The target is a LUD domain-containing protein from the Bacteroidota/Chlorobiota group.

Target sequence: MDDRSKIIANIQNALKKESTKKSPKPDFTANIYTKPAHDDLAILFAENLKNIQGNFCFCEDEKDFLMNLSALIQYKKTTDVYVWEKELQSIMDLTDISYKKDDENFLKAEIGITTCEMLIARDGGVLVSSRQKAGRRLTVYPHIHIVVAFTSQLVYDVETALGKIRQKYKNMPSMISFINGPSRTADIEKTLVLGAHGPKELHVFLIEDMLGE

Starting minibinder: NFYTFNLVIEFEDIDDDDDEEFIMKFFAEVLDYLIDLMYDEDKDPEDIAEEMKEFIEELEDEFDDNKDFKIDPFFHVDDDGNIYVYLVFSSN

Predicted structure:
Amino acid sequence: MDDRSKIIANIQNALKKESTKKSPKPDFTANIYTKPAHDDLAILFAENLKNIQGNFCFCEDEKDFLMNLSALIQYKKTTDVYVWEKELQSIMDLTDISYKKDDENFLKAEIGITTCEMLIARDGGVLVSSRQKAGRRLTVYPHIHIVVAFTSQLVYDVETALGKIRQKYKNMPSMISFINGPSRTADIEKTLVLGAHGPKELHVFLIEDMLGE
Amino acid sequence: NFYTFNLVIEFEDIDDDDDEEFIMKFFAEVLDYLIDLMYDEDKDPEDIAEEMKEFIEELEDEFDDNKDFKIDPFFHVDDDGNIYVYLVFSSN
Repeated sequence: MDDRSKIIANIQNALKKESTKKSPKPDFTANIYTKPAHDDLAILFAENLKNIQGNFCFCEDEKDFLMNLSALIQYKKTTDVYVWEKELQSIMDLTDISYKKDDENFLKAEIGITTCEMLIARDGGVLVSSRQKAGRRLTVYPHIHIVVAFTSQLVYDVETALGKIRQKYKNMPSMISFINGPSRTADIEKTLVLGAHGPKELHVFLIEDMLGE
Repeated sequence: NFYTFNLVIEFEDIDDDDDEEFIMKFFAEVLDYLIDLMYDEDKDPEDIAEEMKEFIEELEDEFDDNKDFKIDPFFHVDDDGNIYVYLVFSSN
């Protein structure tokens, strides 16, 4: 049975019996006593993200994140930095890093900074959804997309991540996007109509939040 | 030379737990197939998009009318060779 026929059979079985492919590693979010295994997922994610031309920065804590973020923004020599999510705004307000949050001028953005739902270690992928304030627009229009994530958001594969999204939200998000490399869209309808190009750069800052617990 | 992709799902009026679970498994399997195609050195983005179109059409032909939803697929390859697969799931 070739790979295509196997995939079709798996879908047919899911329609009848709900079988699916197994991950070679367990879901680390269900087992808090295996915290050192998150380093393995972080390494795997970083390797796979780099293989698909993403940029990766591991950060020991929020201070380390802000120091590395500031260095990147200085290197890009821009003030057109947009942040719409209040969690990120609160962290950045503790520093002198300037950012914008308006709706009127965001098409001028050089840098858009967002969170994500999950990071997918097996593929180097970033999962975002419509439940995040930035998710439909800031992931598409800026030239540079910066994703801020925590080690607790690492999972091995997309099936595990989708299961967690189902548990997290009473009603499923109206949109879920898997971003594999520098990303074009959470709002594909408008992007495709306008012929817009997505971001040329993707940077993932991964902040440690599980070691020492 | 390297190509990126986005696989996007949208939901319209889907709130049955069994349908949501099937759609999530469908998404995961379609993603696995797309990733396998992306790593095939003999395929360019247009070949990949055509194979994805044929794959989704084959699945639609196999799709059981007893499910309470339908799939509206959309495929796009942009000028840089990036691939977009957009699947809208809606209630029948």

All structures and binding outcomes here are computed predictions, untested by experiment.

Binder M24, in the first helix, touches target L162, R166 and M172, while binder D78, in the second strand, has no consistent partner. What does M24Y/D78T do?

The candidate is predicted to bind more tightly and becomes the baseline, the design to build on and compare against. Y24 keeps methionine's partners and adds target I165 and I176. T78 meets target R184 and T185, hydrogen-bonding to the R184 backbone. The larger ring may fill a mostly hydrophobic patch better, but either replacement could be responsible.

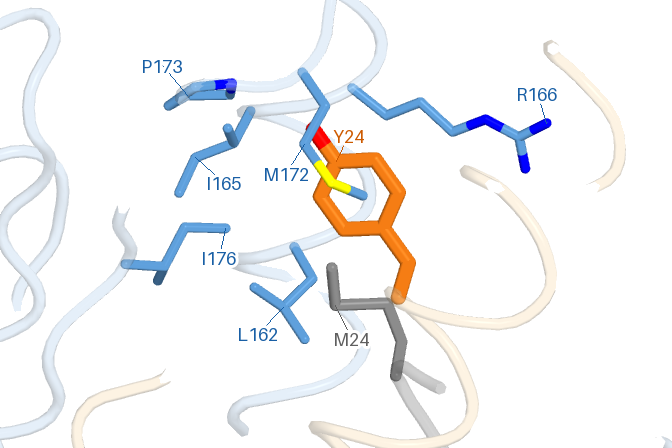
M24Y is shown with the old side chain gray, the new one orange, and target residues including L162, I165, R166, M172 and I176 blue. These views use one predicted model apiece and draw its polar contacts as dashes; some don't hold up in repeat predictions, and the text doesn't count them.

In the first strand, binder F5 rests against target F178 and N180 and pairs with the N180 backbone. How does F5V fare?

By the model, it is less likely to bind, so the baseline stays. Valine preserves the backbone bond but loses both packing contacts, probably because it is too short.

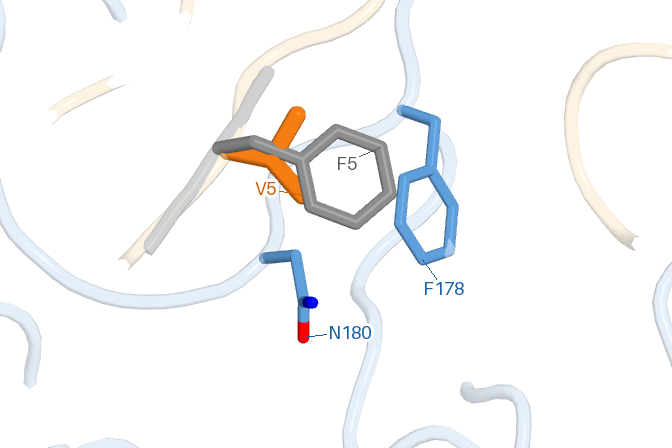
F5V is shown beside target F178 and N180.

What about F5Y/Y84T, which adds a hydroxyl to that same ring and replaces binder Y84, a third-strand residue currently without a stable contact?

Predicted binding is far weaker. Y5 retains phenylalanine's contacts and adds a hydrogen bond to target N180, while T84 stays unengaged. The binder shifts and loses contacts with target R4, but the local changes do not explain so large a drop.

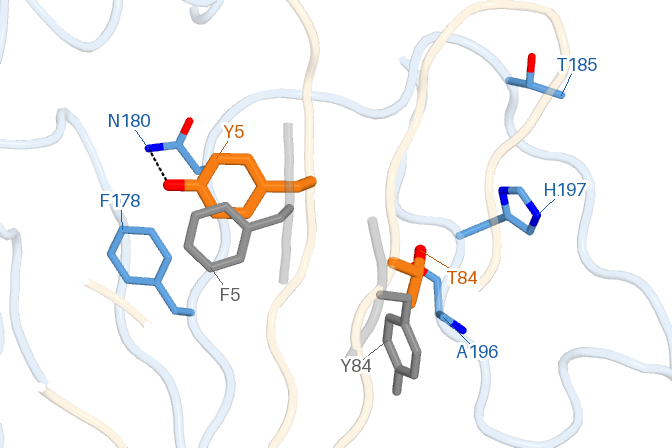
F5Y/Y84T appears with target F178, N180, T185, A196 and H197.

Binder F22, in the first helix, lies against target R4, I7 and I8. What follows from F22M?

This candidate is predicted to bind more weakly. Methionine holds none of those contacts, suggesting that a flexible chain settles on this target helix less readily than a rigid ring.

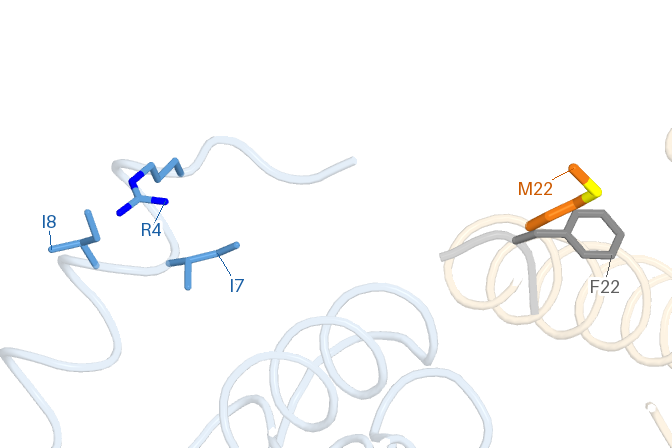
F22M is drawn with target R4, I7 and I8.

From the second helix, binder F63 reaches target I7. How does F63S compare?

The model makes it less likely to bind. Serine finds no lasting partner, presumably being too small and polar to cover this hydrophobic surface.

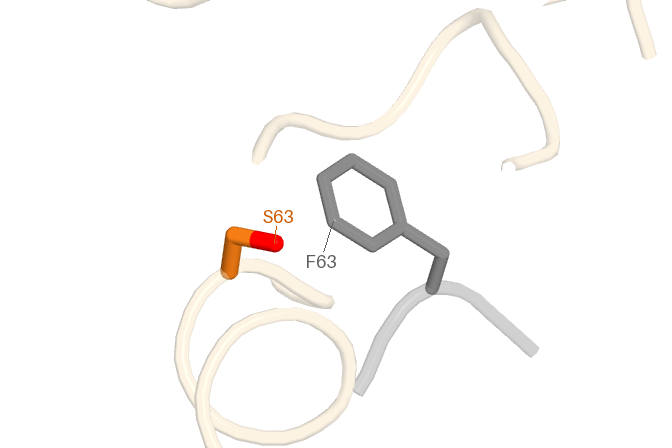
F63S is shown with the old binder overlaid on the new pose and no target residue near enough to draw.

In the first helix, binder F26 touches target I7 and I11, and binder D32 forms a salt bridge with target R122. What is the effect of F26T/D32V?

Predicted binding is about the same, and the baseline is retained. T26 keeps target I11, while V32 only grazes target V158 and E159. In the shifted pose, binder F22 gains target A14 and L15, which may offset the losses.

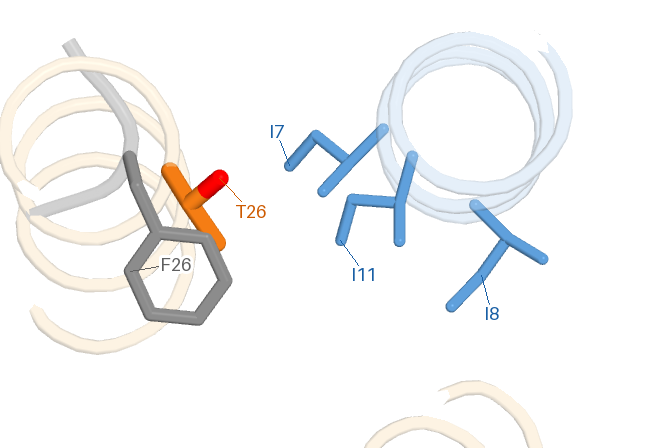
F26T appears beside target I7, I8 and I11.

Binder L31, also in the first helix, sits against target V158 and F178. What does L31I bring?

It is more likely to bind, by the model, and joins M24Y/D78T in the baseline. I31 has the same partners, but the pose moves: binder L7 takes over from F5 against target F178, and binder A28 meets target E159. Isoleucine branches closer to the backbone and may seat the helix better.

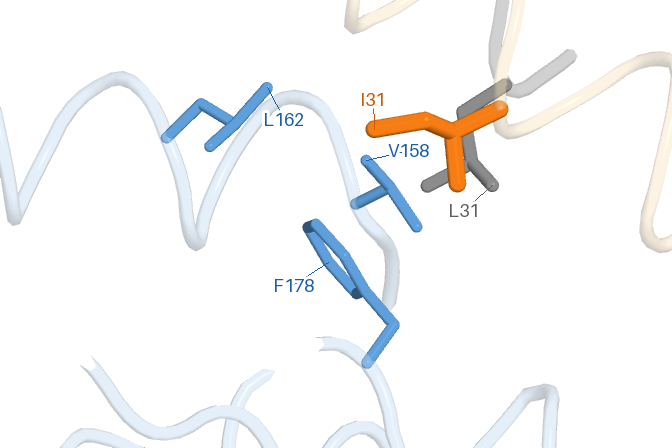
L31I is shown among target V158, L162 and F178.

Binder I9, in the first strand, pairs with the backbone of target I176, and binder D32 still bridges to target R122. How does I9V/D32N turn out?

The prediction is weaker binding. V9 keeps the backbone bond, and N32 trades the salt bridge for hydrogen bonds to target R122 and E159. Lost charge could matter, but the candidate containing D32V tolerates that loss, so the smaller V9 may contribute.

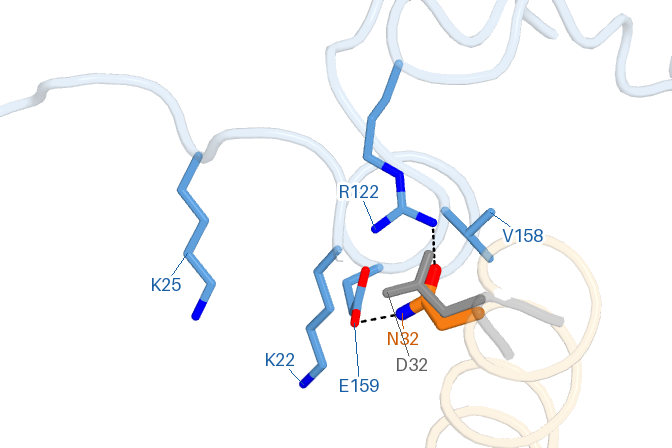
D32N is drawn with target residues including R122, V158 and E159.

On the first strand, binder N6 contacts target I179. What happens with N6Y?

The candidate is far less likely to bind, by the model. Y6 touches target P199 as well as I179, but the pose shifts, separating binder L7's side chain from target F178 and costing binder F5 a hydrogen bond to target N180. The bulky ring may push the strand out of position.

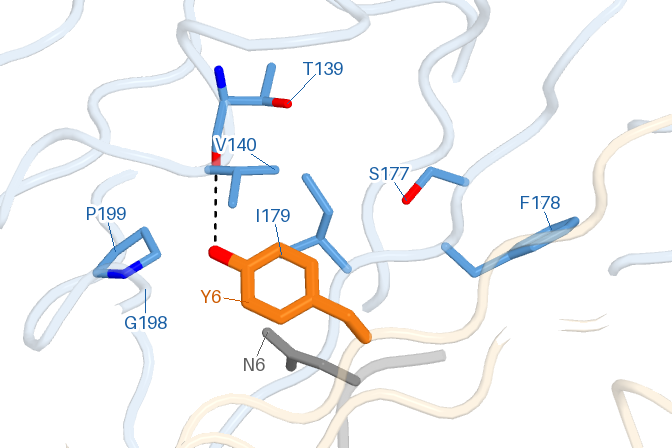
N6Y appears with target residues including F178, I179 and P199.

Binder Y84 now lies against target G195 and A196 and hydrogen-bonds to the backbones of target L194 and G195. What does Y84K do?

Predicted binding is essentially unchanged, and the baseline keeps tyrosine. Lysine hydrogen-bonds to target S183 instead, so this loop seems to accept more than one long side chain with a polar tip.

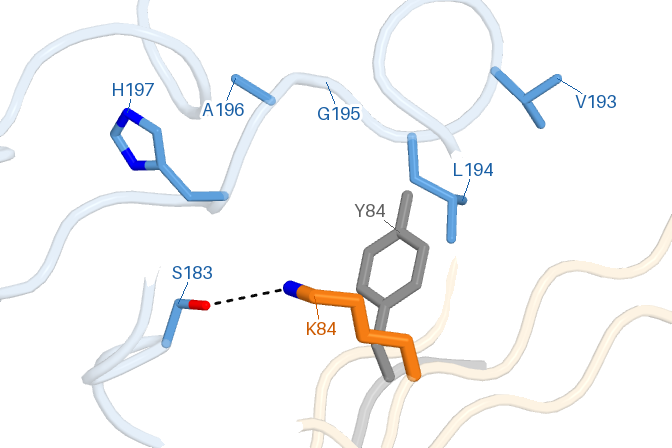
Y84K is shown with target residues including S183, L194, G195 and A196.

Binder T4, in the first strand, touches target G181 and hydrogen-bonds to the backbone of target P182. Binder N82, in the third, touches target S183. Where does T4P/N82E lead?

It is predicted to bind much more weakly, although E82 gains hydrogen bonds to the backbones of target R184 and T185. P4 touches target G181 and P182 but cannot donate a hydrogen bond. Proline may disturb the strand, though its effect is not isolated.

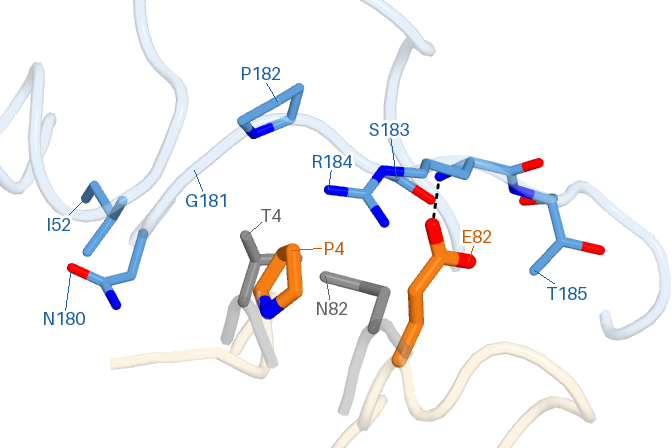
T4P/N82E is drawn with target I52 and N180 through T185.

In the first strand, binder L7 meets target F178 through both backbone and side chain. Binder F11 pairs with the target S174 backbone and nestles against M172, S174 and I176 of the target. How does L7V/F11K fare?

The model rates it far less likely to bind. Both backbone bonds survive, but V7 no longer packs against target F178, and K11 retains packing only with target M172. Lost hydrophobic contact at either position could explain the result.

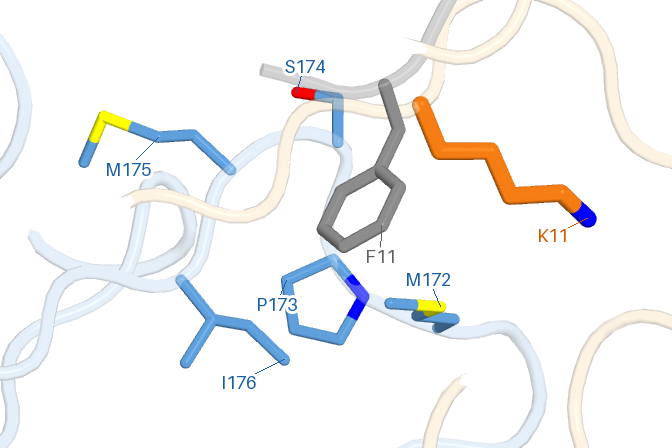
F11K appears alongside target M172 through I176.

What if only the leucine beside target F178 changes, as in L7E?

Predicted binding is much weaker. E7 keeps the strand pairing and adds a backbone hydrogen bond to target S177, yet loses the packing against F178. A charged carboxylate probably suits that aromatic neighbour poorly.

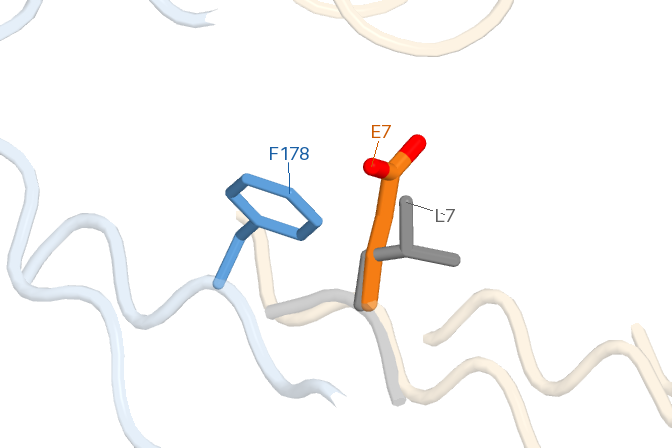
L7E is shown next to target F178.

The next binder residue, V8, touches target M175. What comes of V8Q?

By the model, it is about as likely to bind, and it is not carried forward. Glutamine keeps target M175 and adds S177, suggesting that this face of the strand can accommodate a longer, polar side chain here.

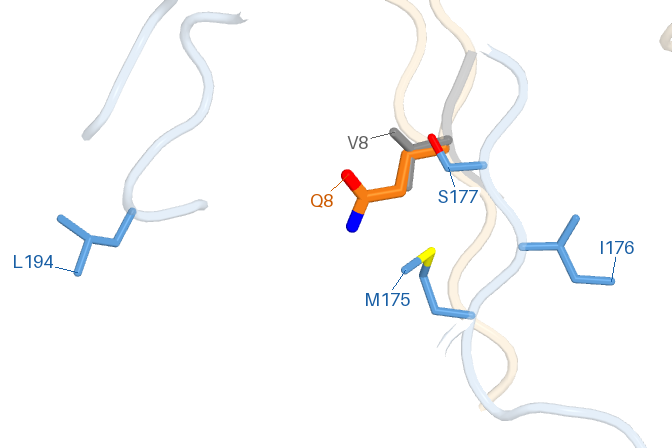
V8Q is drawn with target M175, I176, S177 and L194.

Binder F2, in a loop, contacts target N51 and I52, and binder F74, in the second strand, contacts target V193. How does F2P/F74E compare?

This candidate is expected to bind far more weakly. P2 merely brushes target N51 and Q53, and E74 meets target K190 instead of V193. Removing the rings plausibly loosens hydrophobic packing, but their separate shares are unknown.

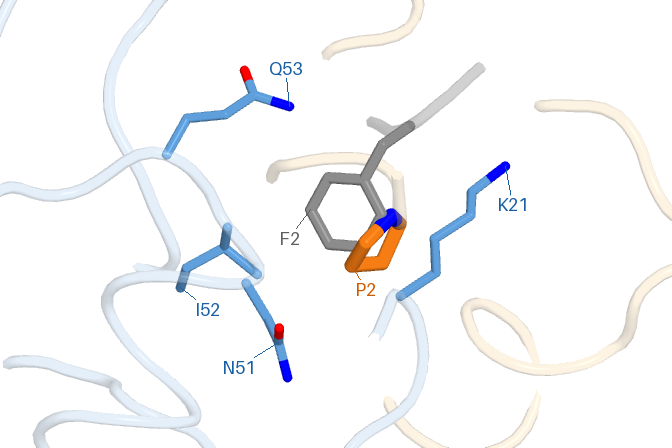
F2P appears with target K21, N51, I52 and Q53.

The best design overall carries M24Y/L31I/D78T. It has a confidently modelled interface and is predicted to bind far more tightly than the start.

Final sequence: NFYTFNLVIEFEDIDDDDDEEFIYKFFAEVIDYLIDLMYDEDKDPEDIAEEMKEFIEELEDEFDDNKDFKIDPFFHVTDDGNIYVYLVFSSN

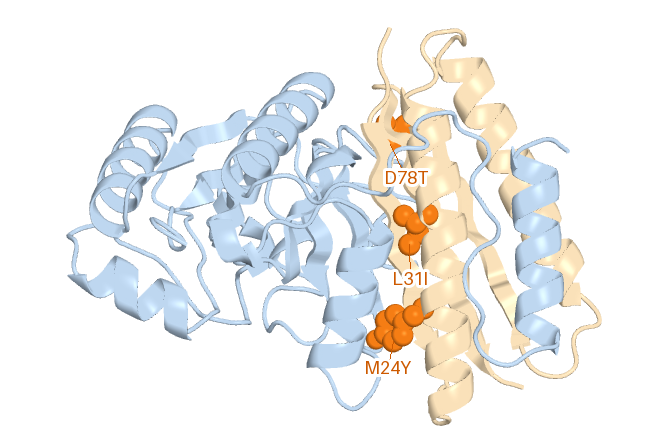
The final complex shows the target in pale blue and the binder in pale orange, with the M24Y/L31I/D78T side chains as orange spheres.

The predictions favor a binder strand that pairs with target S174, I176, F178 and N180 through binder positions 11, 9, 7 and 5. Backbone pairing alone appears insufficient: the preferred side chains are phenylalanine at 5, leucine at 7 and probably a large hydrophobic residue at 11. In the binder's helices, they favor isoleucine at 31 against target V158 and F178, and aromatic rings at 22 and 63 against the target's N-terminal helix. Binder Y24, near target L162 and M172, and binder T78, near target T185, are supported as a pair.

Binder positions 8 and 84 tolerate glutamine and lysine, respectively. The predictions argue against a bulky ring at 6, negative charge at 7 and, less certainly because the replacements come in pairs, tyrosine at 5, proline at 2 or 4 and glutamate at 74. Extra hydrogen bonds do not reliably improve predicted binding when existing packing is lost.